The target is a T9SS type A sorting domain-containing protein from Bacteroides nordii.

Target sequence: MNENEEPQNEESWNDKLSRNKVNIYPNPVRTELVVSISELPEPGYGQLIMFDMEGQQMYKGDVTTTYTIVQMESFETGVYIMKLMFGEQQSIWKIIKK

Starting binder sequence: MSELEKFLYENLQGQFNKEVVEDFLDFLKSISSASTKKGVLKALKEKAKESDDVKFFKNLYIVDKDFRKLVLKFVKENQ

Predicted complex (target, then binder):
Amino acid sequence: MNENEEPQNEESWNDKLSRNKVNIYPNPVRTELVVSISELPEPGYGQLIMFDMEGQQMYKGDVTTTYTIVQMESFETGVYIMKLMFGEQQSIWKIIKK
Amino acid sequence: MSELEKFLYENLQGQFNKEVVEDFLDFLKSISSASTKKGVLKALKEKAKESDDVKFFKNLYIVDKDFRKLVLKFVKENQ
Repeated sequence: MNENEEPQNEESWNDKLSRNKVNIYPNPVRTELVVSISELPEPGYGQLIMFDMEGQQMYKGDVTTTYTIVQMESFETGVYIMKLMFGEQQSIWKIIKK
Repeated sequence: MSELEKFLYENLQGQFNKEVVEDFLDFLKSISSASTKKGVLKALKEKAKESDDVKFFKNLYIVDKDFRKLVLKFVKENQ
């Protein structure tokens, strides 16, 4: 009876967006940053925004699949902030451009 | 746990160790004379010259309105 009770994962799932579902590589990055999300959280689409060290928005795009590529070859060397947002959930990432 | 600590845990977990977060909070507690938006930014900019971790938090302060509000609240509440 207890062996059939796995459905609680869905409730835990929403609490766990930023922990184990997002892989961002390579970091440091030279040309292309891959944002891989094993399963898109509710509502099933989101946004990715990147800012430079002065707060300038350098990229904004929709995230509608599990695999997003951000072209960064033209970005200056430095530290960037990437925000990944789905509904009310977000994760915030330090990205190092070389 | 303060609202700022909760924000950091929920949005940045796994990217900064606990010591780094606690050192940042200790630094914010040391800000006594400049609890305004611009005053805190100035303090962050000065600390960022010697700490890459604070450089990131300074940049986050610039771009994230919710983080900025929580930092300002934390600084005001802790003198």

All structures and binding outcomes described here are computational predictions, and none comes from an assay.

## Mutant 1: Position 13

Changing Q to G at position 13 of the binder is favored by the calculation. Q13, in a loop, only grazes target S18 and R19. With glycine the binder repositions, G13 forms a backbone-to-backbone hydrogen bond with target strand residue I92, and binder Y9 settles against target W13. Glycine's conformational freedom may let the loop approach the strand. This mutant becomes the parent, the design on which further mutations are made.

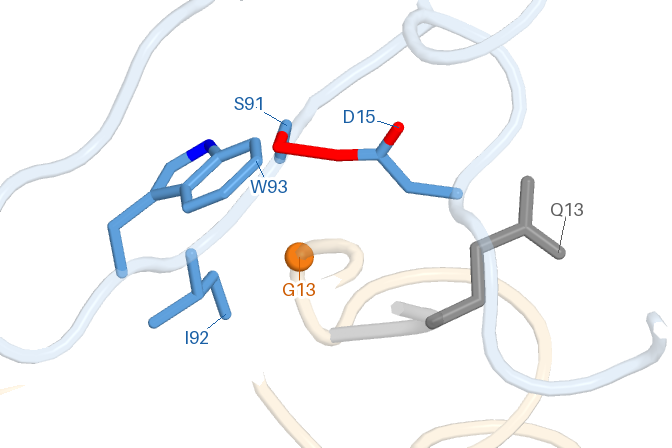
Q to G at position 13, with the old binder laid onto the new pose: old side chain gray, new residue orange, and target S91, I92 and W93 blue. The close-ups each come from a single predicted structure, whose polar contacts are dashed; the text follows the consensus of the predictions, so the two can differ.

## Mutant 2: Position 15

The mutation Q to L at position 15 is predicted to be severely damaging. In the parent, this loop glutamine lies against target W93 and K94 and hydrogen-bonds to the backbone of K94. The mutant cannot be placed reliably on the target. Leucine is similar in size but lacks the side-chain amide, suggesting that hydrogen bonding anchors the loop. Q15 stays.

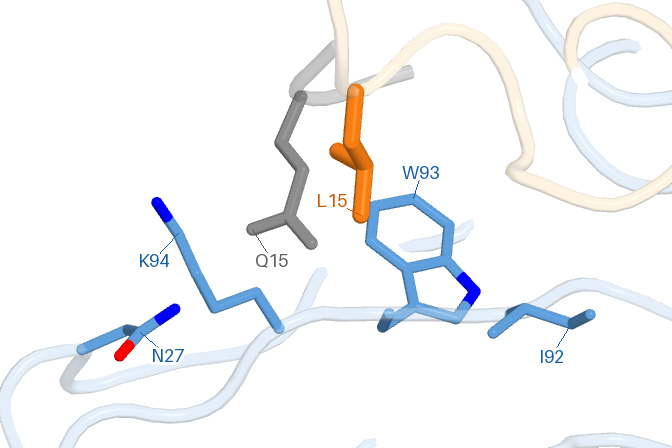
Q to L at position 15, overlaid on the parent's pose beside target I92, W93 and K94.

## Mutant 3: Positions 5 and 58

Combining E to I at position 5 with K to Y at position 58 gives a mutant that underperforms in silico. Position 5, in helix 1, has no lasting target contact with either residue. K58, in helix 4, brushes target M53, while Y58 finds no stable partner. These small differences hardly explain the loss, and both mutations are dropped.

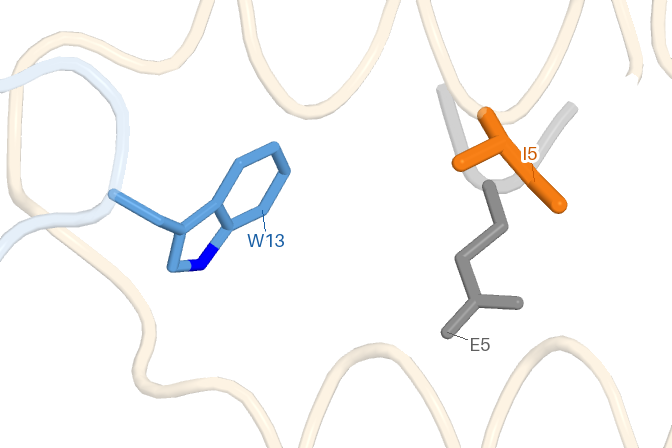
E to I at position 5, shown with target W13.

## Mutant 4: Position 18

With K to E at position 18, predicted affinity falls. K18, in helix 2, rests against target W13, and E18 loses that contact. Binder Q15 gains a hydrogen bond to the backbone of target I92 but stops packing against K94, and binder G13 loses its backbone bond. Lysine's long, positively charged side chain probably suits an aromatic ring better than a carboxylate does. The parent keeps K18.

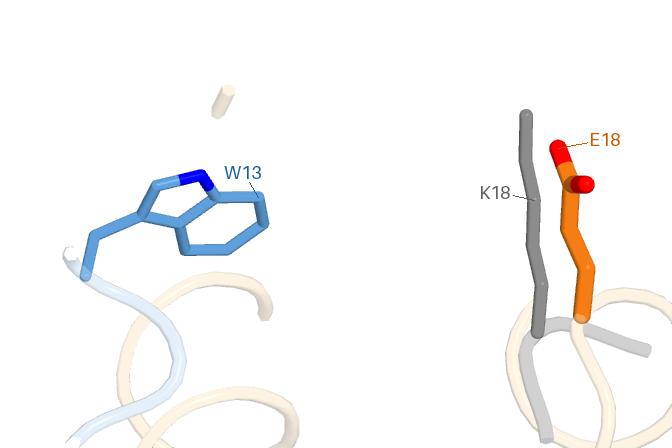
K to E at position 18, shown with target W13.

## Mutant 5: Position 13

Changing G to F at position 13 is disfavored by the calculation. The ring packs against target N14, S18 and R19, but the backbone bond from position 13 to target I92 disappears. Binder Q15 gains a bond to that backbone while losing its packing against target K94, and binder F56 leaves target W93. New side-chain contacts seem a poor trade for the fit that glycine allows, and G13 stays.

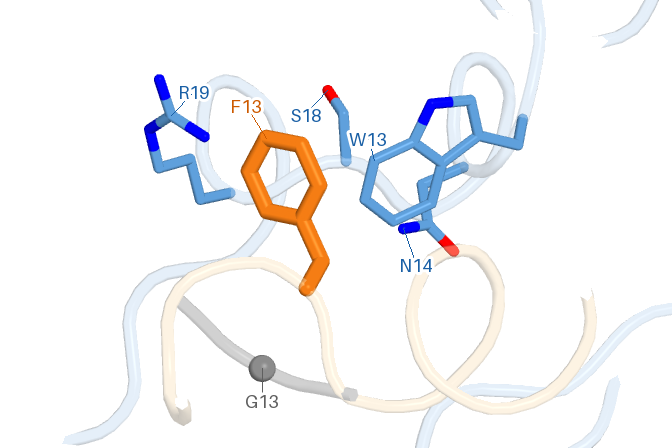
G to F at position 13 near target W13, N14, S18 and R19, with the old binder laid onto the new pose.

## Mutant 6: Position 10

With E to K at position 10, the modelled interaction gets stronger. E10, in helix 1, makes glancing contact with target Q90. K10 also reaches target W13 and N14, though just as lightly, and binder L12 gains packing against that tryptophan. The benefit may come from this neighboring contact or from the reversed charge, although no new salt bridge appears. K10 is carried forward.

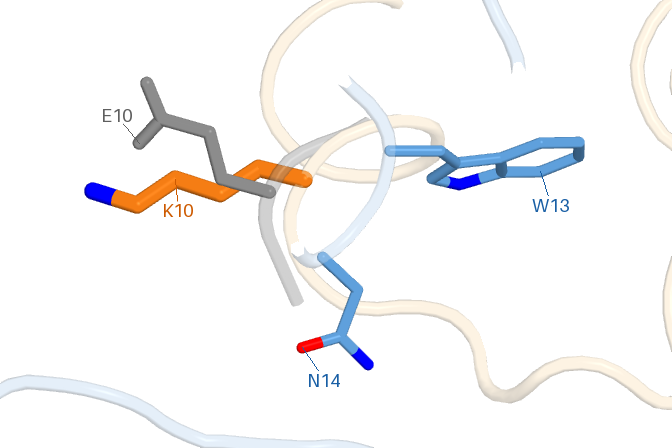
E to K at position 10, shown with target W13 and N14.

## Mutant 7: Position 10

Predicted affinity falls steeply with K to S at position 10. Serine keeps none of lysine's light contacts, and the binder shifts. Binder Y9 and L12 come off target W13, and binder N11 stops packing against target I92, although binder L12 and Q15 gain contacts there. A long, positive side chain may help set the binder's orientation even when its own contacts are slight. The parent retains K10.

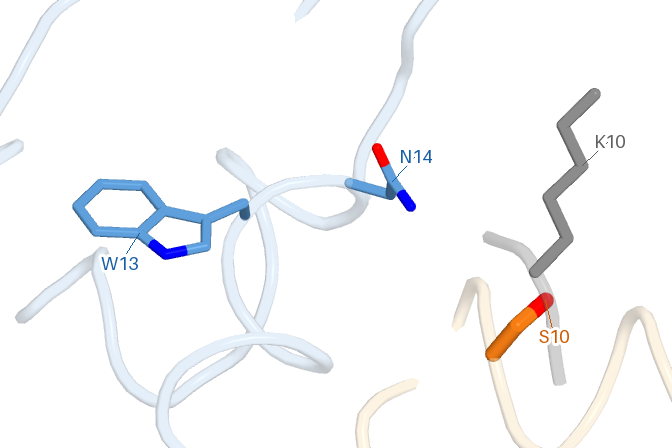
K to S at position 10, shown with target W13 and N14.

## Mutant 8: Position 9

The mutation Y to M at position 9 is predicted to be tolerated, with essentially no change. Y9 packs against target W13 and hydrogen-bonds to it through the binder backbone. M9 keeps the packing without the bond, and binder L12 loses its contact with the tryptophan. An aromatic ring therefore seems unnecessary here. With no gain, the parent is unchanged.

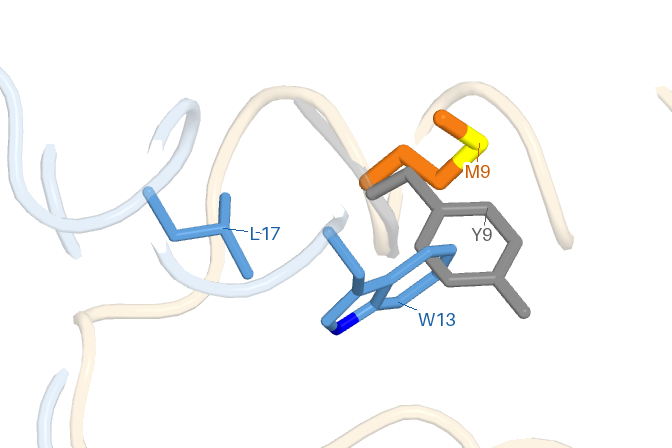
Y to M at position 9, shown with target W13 and L17.

## Mutant 9: Position 56

Changing F to E at position 56 is strongly disfavored by the calculation. F56 projects from helix 4 onto target strand residues I81, I92, W93 and K94, whereas the mutant has no dependable bound arrangement. Glutamate removes a broad nonpolar surface and would bring a charge into a largely hydrophobic patch, where shedding its water is probably costly. F56 stays.

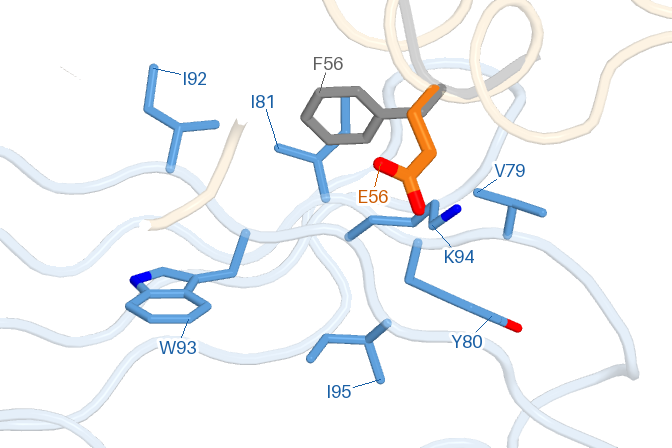
F to E at position 56, overlaid on the parent's pose beside target I81, I92, W93 and K94.

## Mutant 10: Position 12

The modelled interaction gets much weaker with L to H at position 12. L12, in helix 1, lies against target W13, while H12 only skims target W13 and I92. The binder moves, losing the hydrogen bonds from its N11 to target Q90 and from its G13 to target I92. Binder V21 also leaves target W13. The more polar, rigid histidine may fit poorly and disturb its neighbors. The mutation is discarded.

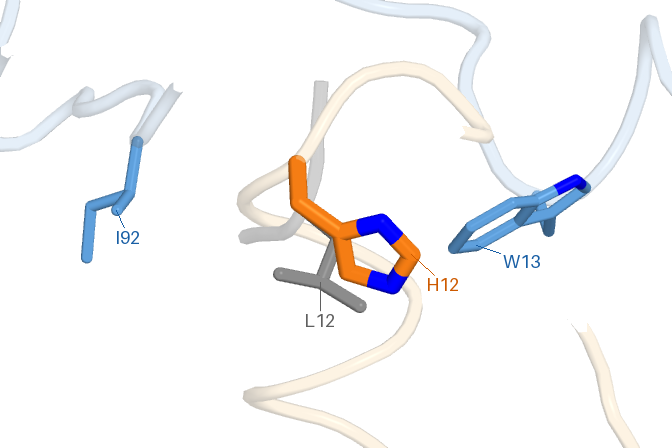
L to H at position 12, shown with target W13 and I92.

## Mutant 11: Position 59

The mutant with N to G at position 59 outperforms the parent in silico. N59, in helix 4, packs against target M53 and I81 and hydrogen-bonds to the backbone of target V79. G59 keeps only faint contact with M53 and I81, so the contacts do not explain the gain. Possibly a polar amide beside these hydrophobic residues costs more than its bond returns. G59 joins the parent.

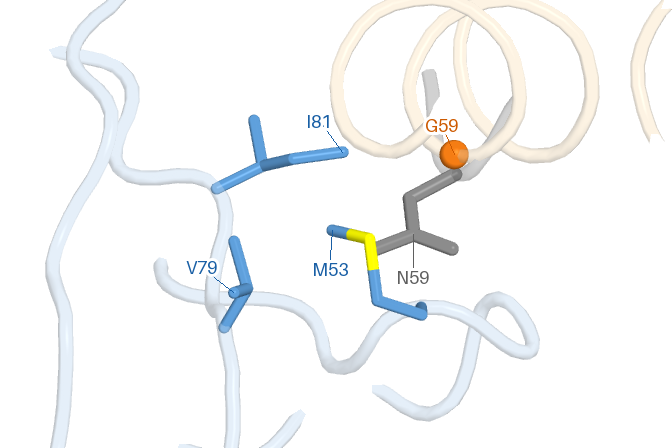
N to G at position 59, shown with target M53, V79 and I81.

## Mutant 12: Positions 56 and 60

Together, F to L at position 56 and L to D at position 60 are predicted to be highly damaging. In the parent, both residues cover target I81 and I92, and F56 also reaches target W93 and K94. No convincing complex emerges for the mutant. A smaller side chain at 56 and a charge facing the isoleucines could each contribute, but their effects cannot be separated. Neither is kept.

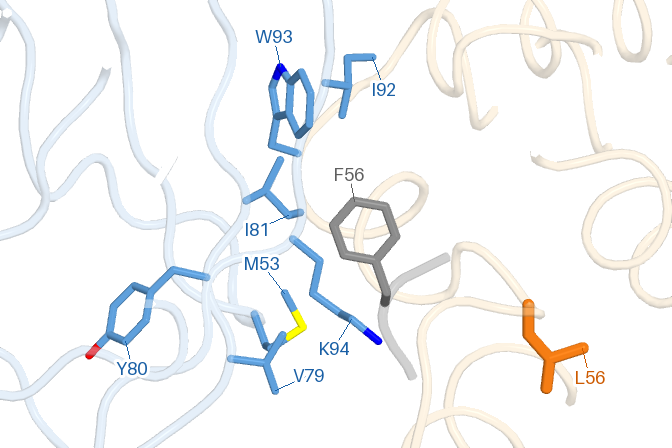
F to L at position 56, overlaid on the parent's pose beside target M53, I81, I92, W93 and K94.

## Mutant 13: Positions 56 and 62

Pairing F to V at position 56 with I to G at position 62 makes predicted affinity fall sharply. V56 touches target M53 in place of the strand patch covered by F56. G62 gives up isoleucine's marginal contacts with the target loop of M53, E54 and G55. Binder K58 gains a hydrogen bond to that loop's backbone at M53, but binder N11 loses its bond to target Q90. Valine may be too short, and another glycine may loosen helix 4. The parent stands.

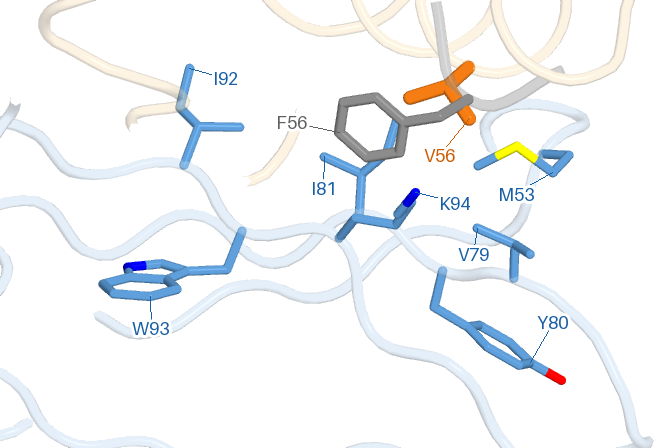
F to V at position 56, shown with target M53, I81, I92, W93 and K94.

## Mutant 14: Positions 5 and 56

A mutant carrying E to I at position 5 and F to L at position 56 underperforms in silico by a wide margin. Position 5 again makes no persistent contact. L56 keeps target I81 and K94 and adds M53, but misses I92 and W93, while binder L60 loses target I81. This suggests that position 56 needs size and shape as well as hydrophobicity, though the mutation at position 5 may share the blame. Both are dropped.

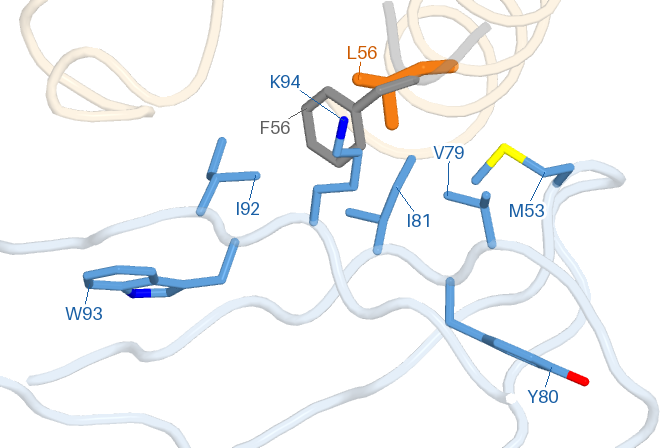
F to L at position 56, shown with target M53, I81, I92, W93 and K94.

## Mutant 15: Position 1

The calculation disfavors M to Y at position 1. Neither residue engages the target consistently from the binder's N terminus, yet the binder sits differently in the mutant. The contacts offer no explanation, and the parent keeps M1.

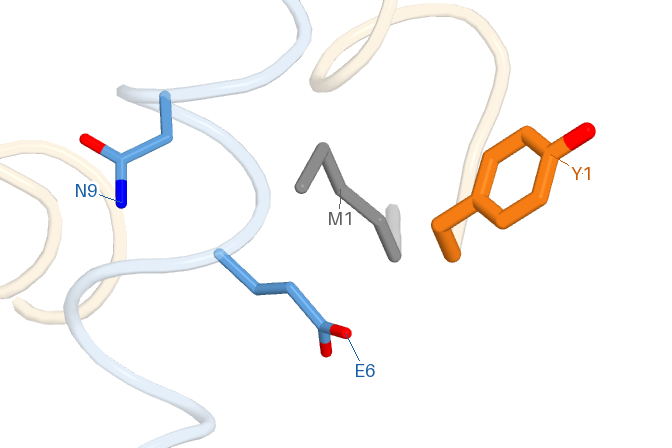
M to Y at position 1, shown with target E6 and N9.

## Mutant 16: Positions 6 and 60

With K to E at position 6 and L to F at position 60, the modelled interaction gets far weaker. Position 6 has no regular target partner before or after. L60 spans target I81 and I92, but F60 keeps only I92, and binder F7 and N11 lose their packing against that residue. The larger ring may crowd helix 1, although an effect of the charge reversal cannot be excluded. Neither mutation is retained.

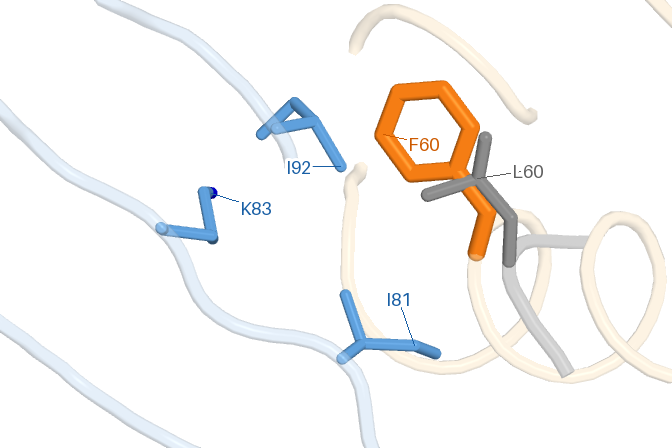
L to F at position 60, shown with target I81, K83 and I92.

## Mutant 17: Positions 9 and 20

The combination of Y to D at position 9 and V to A at position 20 is predicted to be advantageous. D9 gives up tyrosine's packing against target W13, and position 20, in helix 2, has no sustained contact in either form. Elsewhere, binder K58 gains a hydrogen bond to the backbone of target M53. The benefit may be indirect, and it cannot be assigned to either mutation alone. Both pass into the parent.

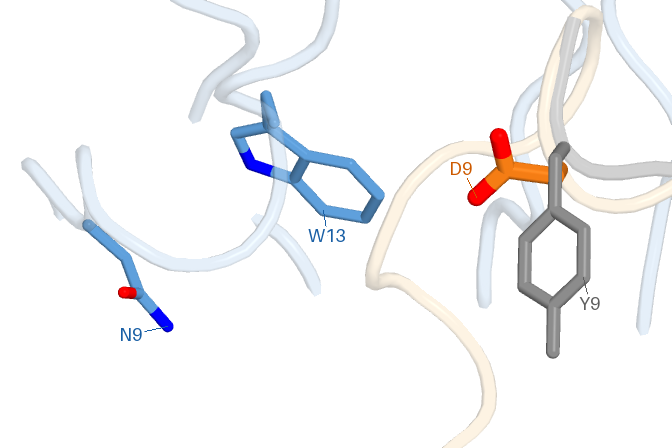
Y to D at position 9, shown with target N9 and W13.

## Mutant 18: Position 63

Predicted affinity holds about level with V to I at position 63. V63, in helix 4, sits against target F51 and G55. I63 keeps these contacts and extends to target I81 and K83. The site appears to have room for another carbon, but the extra contact brings no clear advantage, so V63 stays.

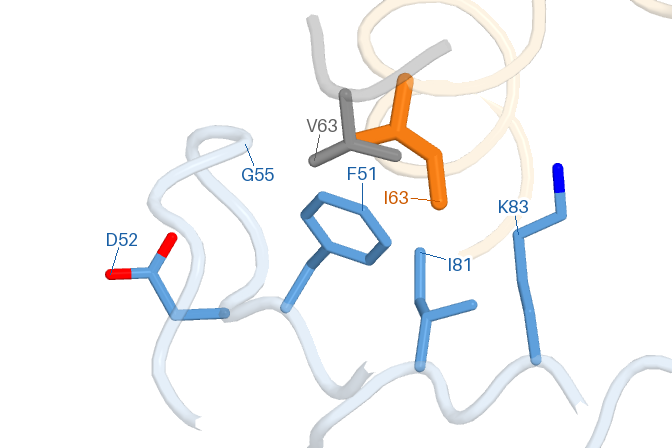
V to I at position 63, shown with target F51, G55, I81 and K83.

## The resulting design

The best design overall is mutant 17, which the calculation strongly favors over the start. It carries Y to D at position 9, E to K at position 10, Q to G at position 13, V to A at position 20 and N to G at position 59, and its interface is predicted with confidence.

Final binder sequence: MSELEKFLDKNLGGQFNKEAVEDFLDFLKSISSASTKKGVLKALKEKAKESDDVKFFKGLYIVDKDFRKLVLKFVKENQ

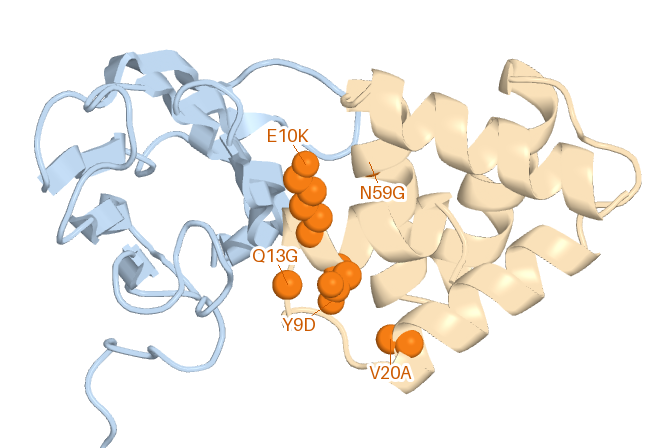
The whole final complex, with the target pale blue, the binder pale orange and the side chains that differ from the start as orange spheres.

## What this target wants from a binder

The predictions favor closely fitted hydrophobic cover for the target's strands. Binder F56 lies against target I81, W93 and K94, binder L60 bridges target I81 and I92, and binder F7 and L12 also meet I92. Phenylalanine at 56 and leucine at 12 and 60 are preferred over every alternative tried, although most of those alternatives come paired with another mutation. Position 63 accepts valine or isoleucine against target F51 and G55.

Polar contacts surround this patch in the model. Binder N11 hydrogen-bonds to target Q90 and pairs its backbone with target I92, while the amide of binder Q15 bonds to the target backbone at I92 and K94. Binder K58 and D64 form salt bridges with target E54 and K83, respectively, and binder K55 and I62 rest on the target loop at M53 and E54.

The predictions also favor glycine at binder positions 13 and 59 and lysine at 10 and 18, while position 9 need not be aromatic. They argue against placing acidic residues on the hydrophobic patch, removing the amide at position 15, or adding bulk at position 13, even when that bulk makes new contacts.